Side-chain preferences of a minibinder against a TfoX/Sxy family protein

The surface that this helical minibinder covers on its target, a bacterial TfoX/Sxy family protein, is formed mostly by strands and loops, with aromatic and methionine side chains lying among lysines and arginines. All structures and binding effects described here come from evaluating computed models, not from measurement.

Target sequence: MPYNEALAEKVRRALAGTEGLTEKKMFGGVAFLVDGAMCVGVDKDDLIVRCAKEETDALLAQEGVREFDLYGGRPMKGWLLLGPEATGTAAGFTAWIDFARGQALRPQKSAGRRPKTP

Starting binder sequence: SAEARRQARWFDRLDDAVTAFQDAMAGTLRELRRAFRRVSRLIDESAELELSARQRRKLRDTRRDLRRLLREAEQ

Computed backbone of the complex, before any changes:
């Protein structure tokens, strides 16, 4: 399934300058990673973002925020789909990109391996 | 039903394993290999579940994609 290349370019520009930024094809679309951690995915015209599992239900109440169901089984807690109603304005898009970047930079989301102790 | 509850518990475990793989992409290669094996084992276990053909296709695609990501990390 293709993804919206213009949307992916918009995400790429918004994340430009983020240290450790890489791109990988994932789940039929493209994912932007920060030091290996999932930041923003693009699937068709939707963005995919991570959140805390406990925040999932509250965030789903916002306009344009939908459940993410990768394998057709059931919705995944801690993952959100963001449609055009959430990201189609500059303010909405910027707010969600900032949210996603903050999620990817949080220590609890980084690898389980501790940094080397001096 | 009993089948529906079995699937729900299994999907909970699969969700956690796939999320753990994503988290492990920021970690060591050993952690990523372990996370992949966990996802792969769970997908093998699904043979005992009454999943749809579409669901089975998505599981195959998921394993394929994660295996590719692991191999890229190994290079």
């Amino acid at each position: 399934m293709p993804y919206n290349e213009a949307l992916a370019e918009k995400v790429r520009r918004a994340l430009a300058g983020t240290e450790g930024l890489t791109e990988k094809k994932m789940f039929g679309g493209v994912a932007f990673l920060v030091d290996g951690a999932m930041c923003v995915g693009v699937d068709k015209d939707d963005l995919i973002v991570r959140c805390a599992k406990e925040e999932t239900d509250a965030l789903l109440a916002q306009e344009g925020v939908r459940e993410f169901d990768l394998y057709g089984g059931r919705p995944m807690k801690g993952w959100l789909l963001l449609g055009p109603e959430a990201t189609g304005t500059a303010a909405g898009f910027t707010a969600w990109i900032d949210f996603a970047r903050g999620q990817a930079l949080r220590p609890q989301k980084s690898a389980g391996r501790r940094p080397k102790t001096p | 039903s009993a089948e529906a509850r079995r699937q729900a518990r299994w999907f909970d475990r699969l969700d956690d394993a796939v999320t753990a793989f994503q988290d492990a992409m920021a970690g060591t290669l050993r952690e990523l290999r372990r996370a992949f094996r966990r996802v792969s084992r769970l997908i093998d276990e699904s043979a005992e579940l009454e999943l749809s053909a579409r669901q089975r296709r998505k599981l195959r695609d998921t394993r394929r994609d994660l295996r590719r990501l692991l191999r890229e990390a190994e290079q």

Initially, binder helix 1 runs from the target's Tyr71 and Arg74 past Lys53, Arg50 and Trp79, while helix 3 spans target Tyr71 to Lys24. Each step makes replacements in the template, the best design so far.

The first step, M25E with R68N, is computed to be unfavorable. Binder Met25 only grazes target Leu33 and Gly36, whereas binder Arg68 hydrogen-bonds to the backbone of target Lys25. The shorter asparagine may not reach that far, but the variant cannot be placed reliably, and neither replacement is isolated.

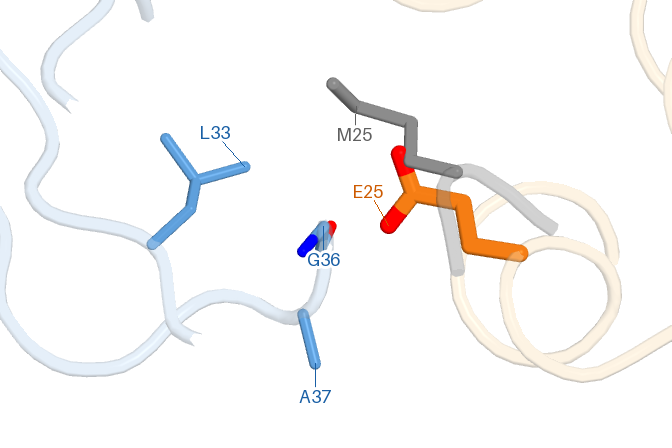
M25E, with the old side chain gray, the new one orange, and target Leu33, Gly36 and Ala37 blue. Here and below, any dashes link polar atoms that lie close in one sampled model; the text counts only contacts that most of the models share.

With L66S, predicted affinity increases greatly, and the variant becomes the template. Neither side chain at this helix 3 position touches the target consistently. Binder Gln55 moves its hydrogen bond from the backbone of target Gly72 to that of Tyr71, and binder Thr62 also bonds to that tyrosine, suggesting an indirect benefit from how the helix settles.

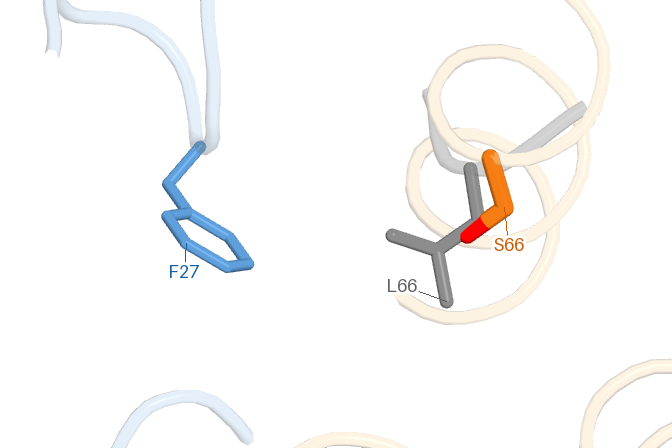
L66S near target Phe27.

Pairing T19D with D65E is computed to be strongly unfavorable. In the template, Thr19 hydrogen-bonds to target Trp79, and binder Asp65 brushes target Met26 and Phe27. The variant has no dependable binding geometry, so contacts cannot explain the loss.

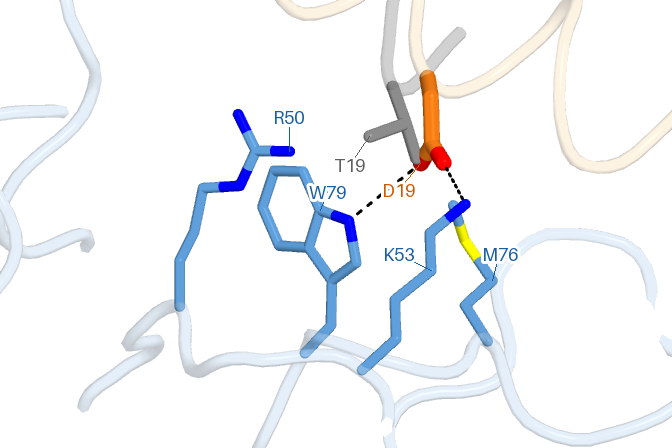
T19D with target Arg50, Lys53, Met76 and Trp79.

L59S with L69F sharply decreases predicted affinity. These helix 3 leucines rest against the target, Leu59 on its Tyr71 and Leu69 on its Lys24 and Met26. Serine offers less nonpolar surface and phenylalanine needs more room, but the modelled complex is too uncertain to confirm either explanation.

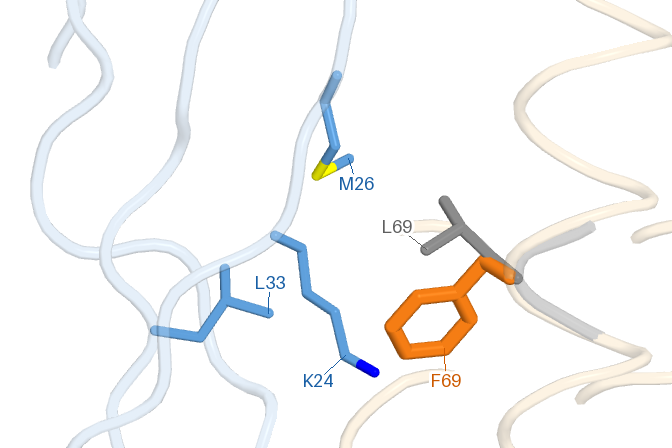
L69F, laid onto the template's pose, with target Lys24, Met26 and Leu33.

For D15Y, L59R and L69K together, predicted affinity decreases greatly. Binder Asp15 lies against target Met76 in the template, and the same leucines now become cationic beside a basic surface. Repulsion or lost packing is plausible, although no reliable arrangement emerges.

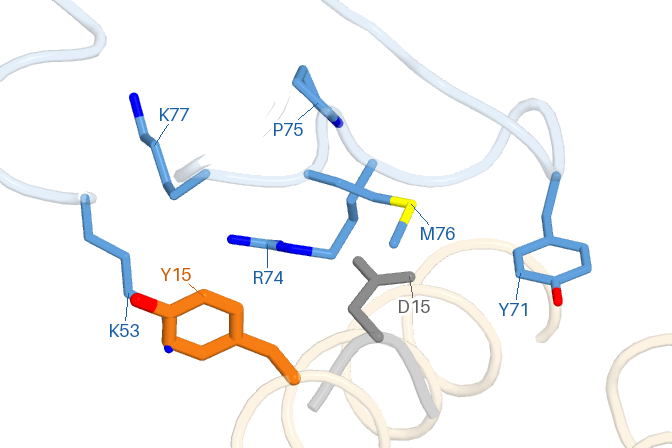
D15Y, laid onto the template's pose, near target Tyr71, Arg74 and Met76.

K58R combined with the reversion S66L is computed to be highly unfavorable. Arginine preserves the lysine's contacts with target Leu70 and Tyr71. Binder Leu66 now leans on target Phe27, while binder Val18 loses that ring and other helix 1 packing lapses. This agrees with the earlier preference for serine, though K58R may contribute.

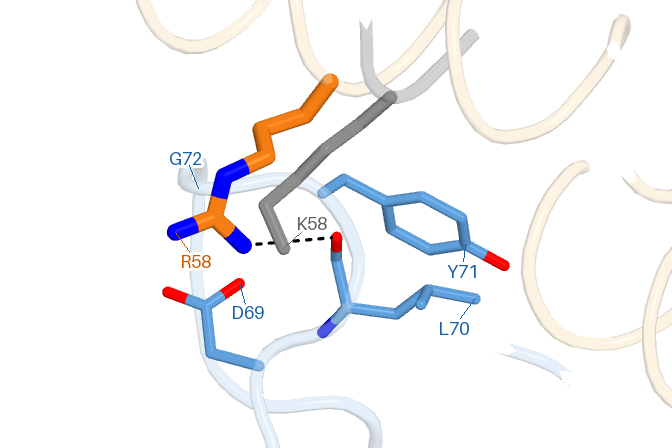
K58R beside target Leu70, Tyr71 and Gly72.

Q22F alone produces a large decrease in predicted affinity. The new helix 1 ring keeps the glutamine's contacts with target Phe27 and Trp79 and adds Met26. However, the binder shifts, and its Asp12, Val18 and Ala26 lose packing, suggesting that this template accommodates the ring poorly.

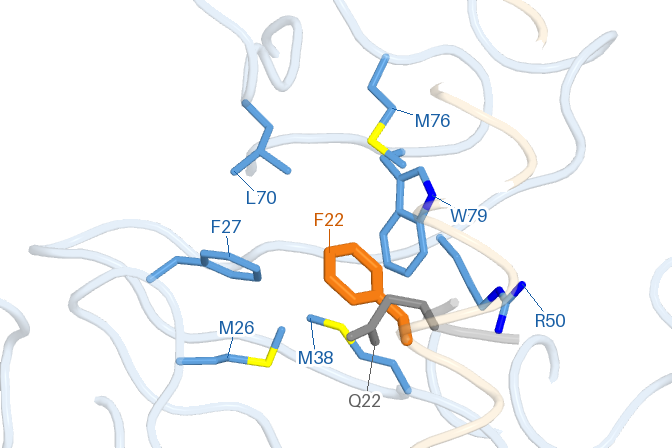
Q22F among target Met26, Phe27 and Trp79.

Together, T19D, Q22F and D65E are computed to be favorable, and all enter the template. Binder Asp19 retains the hydrogen bond to target Trp79 and adds salt bridges to Arg50 and Lys53. Binder Phe22 sits against target Met26 and Trp79, while the longer Glu65 on helix 3 reaches target Phe27 and hydrogen-bonds to its backbone. Replacements that were strongly unfavorable apart thus help in combination, perhaps because the new polar contacts hold the binder where the ring fits.

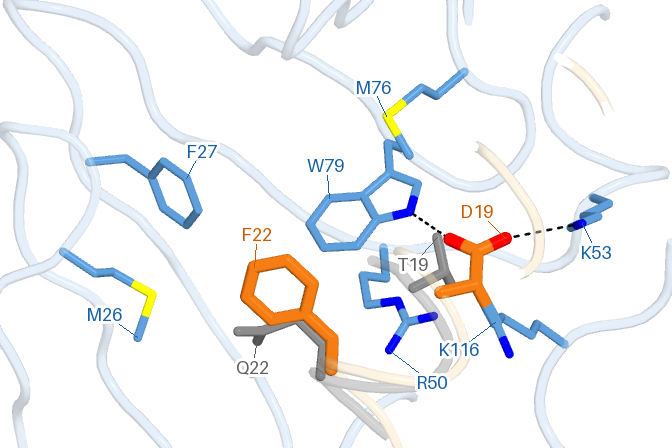
Q22F and T19D with target Met26, Phe27, Arg50, Lys53 and Trp79.

Predicted affinity decreases with A20F. Neither alanine nor phenylalanine at this helix 1 position makes lasting contact with the target, leaving the result unexplained.

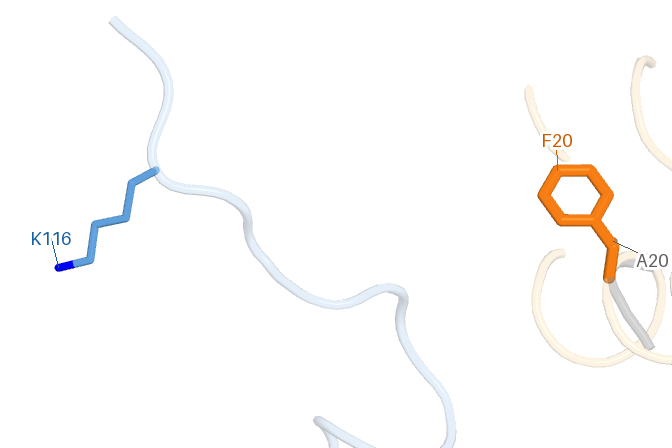
A20F near target Lys116.

D19A is computed to be strongly unfavorable. Alanine gives up the salt bridges to target Arg50 and Lys53 and the hydrogen bond to Trp79, scarcely reaching the surface. This step isolates the aspartate and suggests that its carboxylate is an important partner for the basic patch in this template.

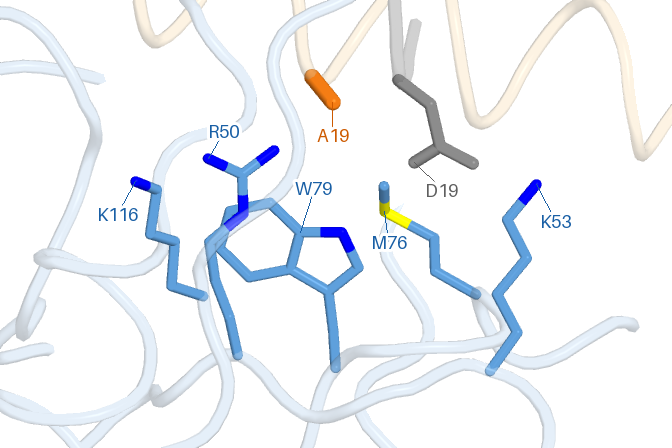
D19A facing target Arg50, Lys53 and Trp79.

V18I leaves predicted affinity essentially unchanged and is not retained. Isoleucine keeps the valine's contact with target Met76 and adds Tyr71, but the backbone of binder Asp15 loses its hydrogen bond to that tyrosine. The effects may cancel.

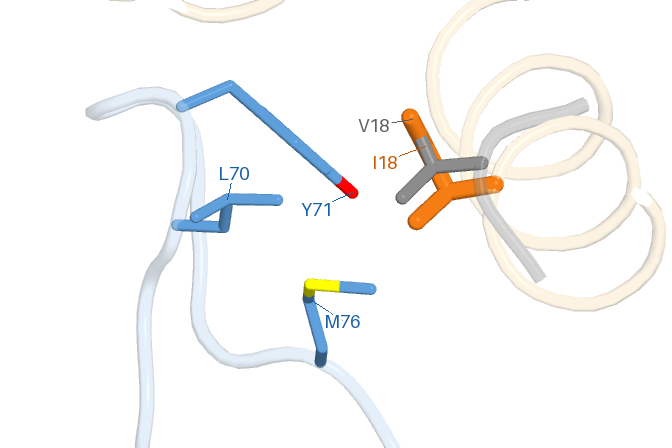
V18I with target Leu70, Tyr71 and Met76.

A8L is computed to be about neutral, so alanine stays. Both side chains merely skim target Arg74, and the added bulk finds no further packing.

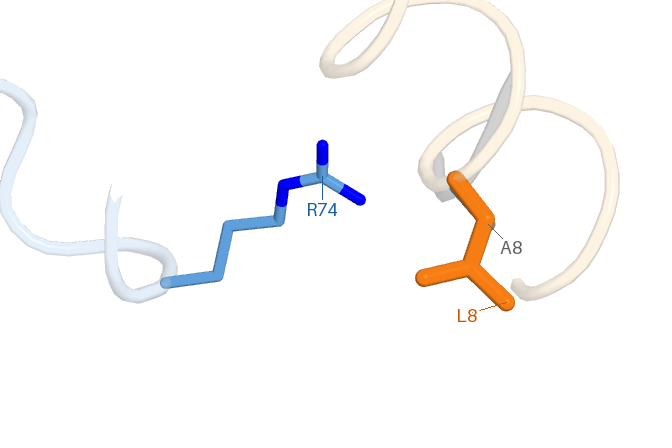
A8L beside target Arg74.

Introducing A20R, D61W and L69R decreases predicted affinity substantially. Binder Arg20 finds no steady partner, and binder Trp61 gains packing against target Phe27. Binder Arg69 exchanges the leucine's packing for a positive charge near target Lys24. The binder shifts, and its Asp16 loses the salt bridge to target Lys53. Repulsion is a reasonable suspect, although the replacements cannot be separated.

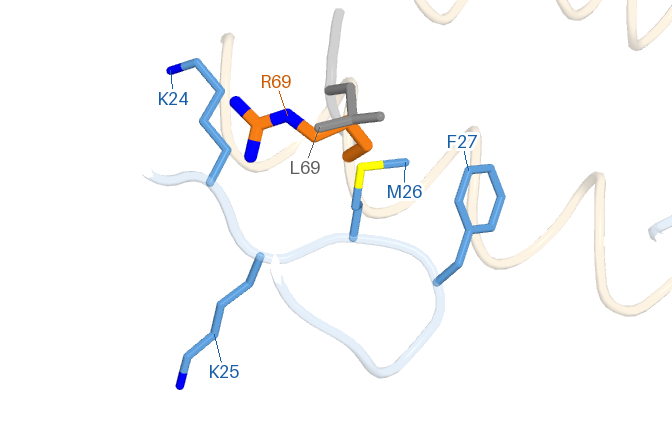
L69R with target Lys24, Lys25, Met26 and Phe27.

With F11Y and D15T, predicted affinity increases, and both are carried forward. Binder Tyr11 covers target Tyr71, Gly73 and Arg74 as phenylalanine does. Binder Thr15 forfeits the aspartate's salt bridge to target Arg74 but maintains hydrogen bonding to Tyr71 and gains contact with Met76. Threonine's hydroxyl and methyl groups may suit this mixed site, though either replacement could supply the gain.

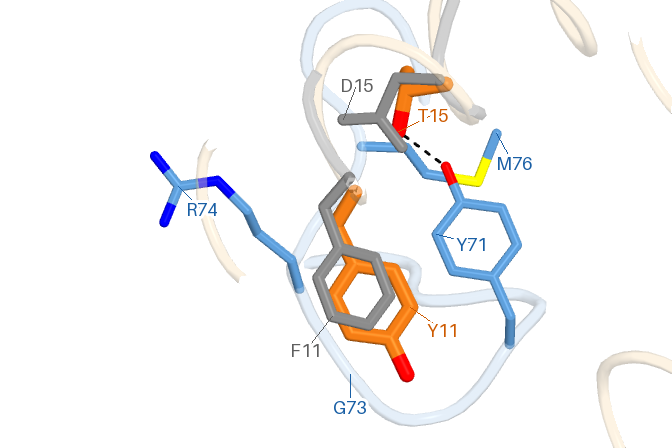
D15T and F11Y with target Tyr71, Gly73, Arg74 and Met76.

The computed effect of E65Y is highly unfavorable. Tyrosine lies against target Lys24 and Met26, abandoning the glutamate's packing and hydrogen bond at target Phe27. Aromatic contact apparently cannot replace a carboxylate placed to meet that loop's backbone.

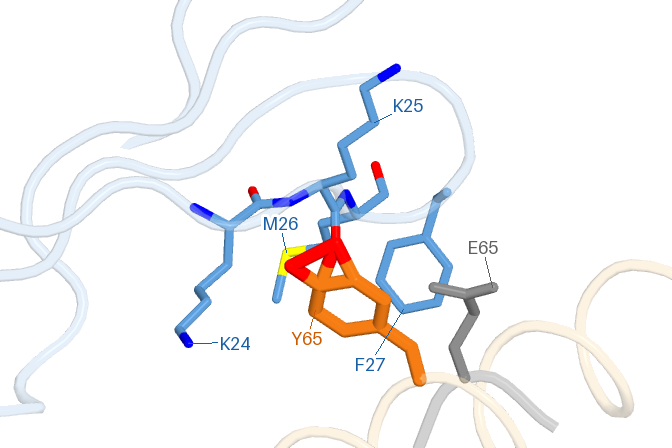
E65Y near target Lys24, Met26 and Phe27.

On its own, K58R decreases predicted affinity. Both side chains lie against target Tyr71, and binder Phe22 even gains contact with target Phe27, so the contacts do not account for the preference for lysine.

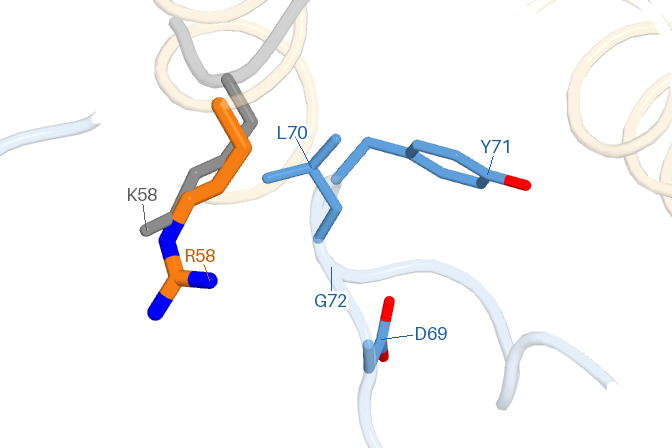
K58R with target Asp69, Leu70, Tyr71 and Gly72.

T15V is computed to be unfavorable. Valine, similar in shape but lacking the hydroxyl, still touches target Met76 yet loses hydrogen bonding to Tyr71. Binder Gln55 and Thr62 bond to that tyrosine instead, while binder Ala8 and Asp12 lose packing on target Arg74. A small polar side chain therefore seems useful here.

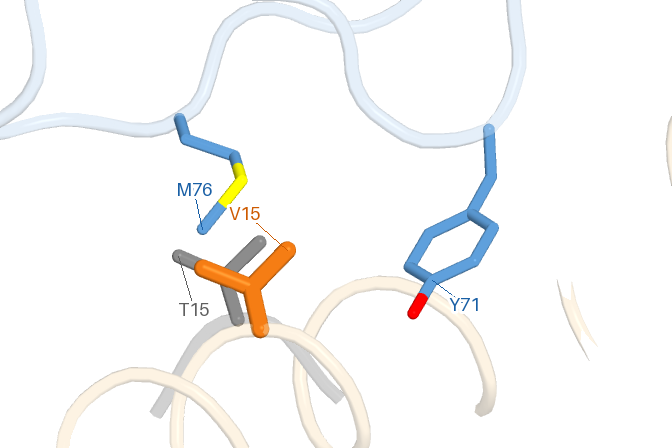
T15V with target Tyr71 and Met76.

Q55E with T62L makes little difference to predicted affinity, and the template stands. Both helix 3 positions move from glancing to closer contact, Glu55 with target Gly72 and Gly73, and Leu62 with target Phe27. Binder Ala8 and Asp12 again lose packing on target Arg74, possibly offsetting this.

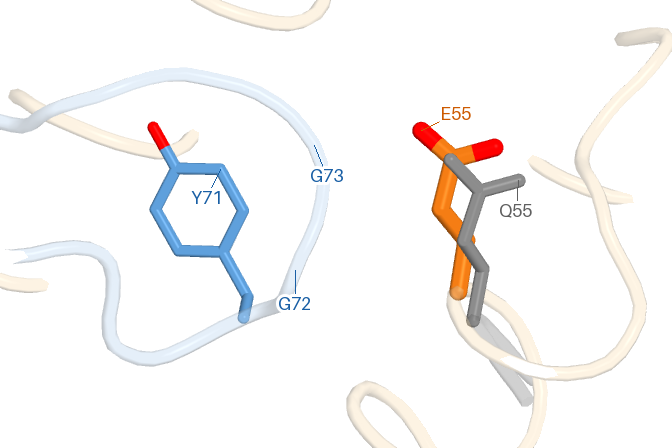
Q55E beside target Tyr71, Gly72 and Gly73.

The best design carries F11Y, D15T, T19D, Q22F, D65E and L66S. Its interface is modelled with confidence, and its predicted affinity is far above that of the starting binder.

Final binder sequence: SAEARRQARWYDRLTDAVDAFFDAMAGTLRELRRAFRRVSRLIDESAELELSARQRRKLRDTRRESRRLLREAEQ

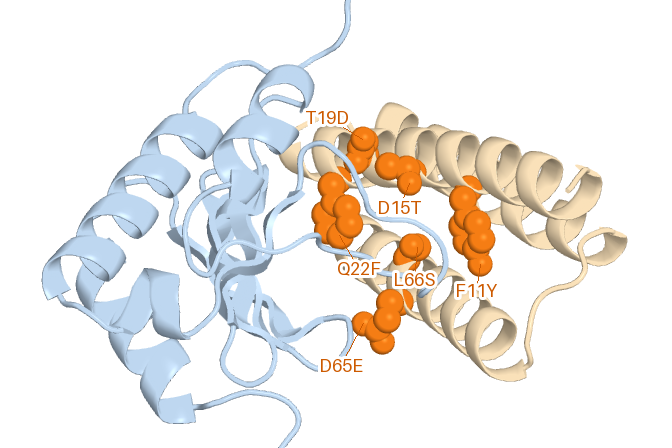
The final complex, with the target pale blue, the binder pale orange and side chains that differ from the start as orange spheres.

The predictions favor a binder that meets this target's basic residues with acids and covers its exposed rings. On helix 1, Asp12, Asp16, Asp19 and Asp23 face the target's Arg74, Lys53 and Arg50. An aromatic residue at binder position 11 and a small hydrogen-bonding one at 15 engage the loop around target Tyr71. Binder Phe22 covers target Met26 and Trp79, but is favored only when introduced with the binder's Asp19 and Glu65.

On helix 3, the predictions favor lysine at 58, serine at 66, glutamate at 65 for the backbone of target Phe27, and leucine at 69 beside target Lys24 and Met26, although that leucine is only ever replaced alongside other residues. They disfavor removing the carboxylate at binder position 19 or the hydroxyl at 15, placing aromatic rings at 20 or 65, and probably putting positive charge at 69. Extra nonpolar bulk at 8 or 18 brings no predicted benefit.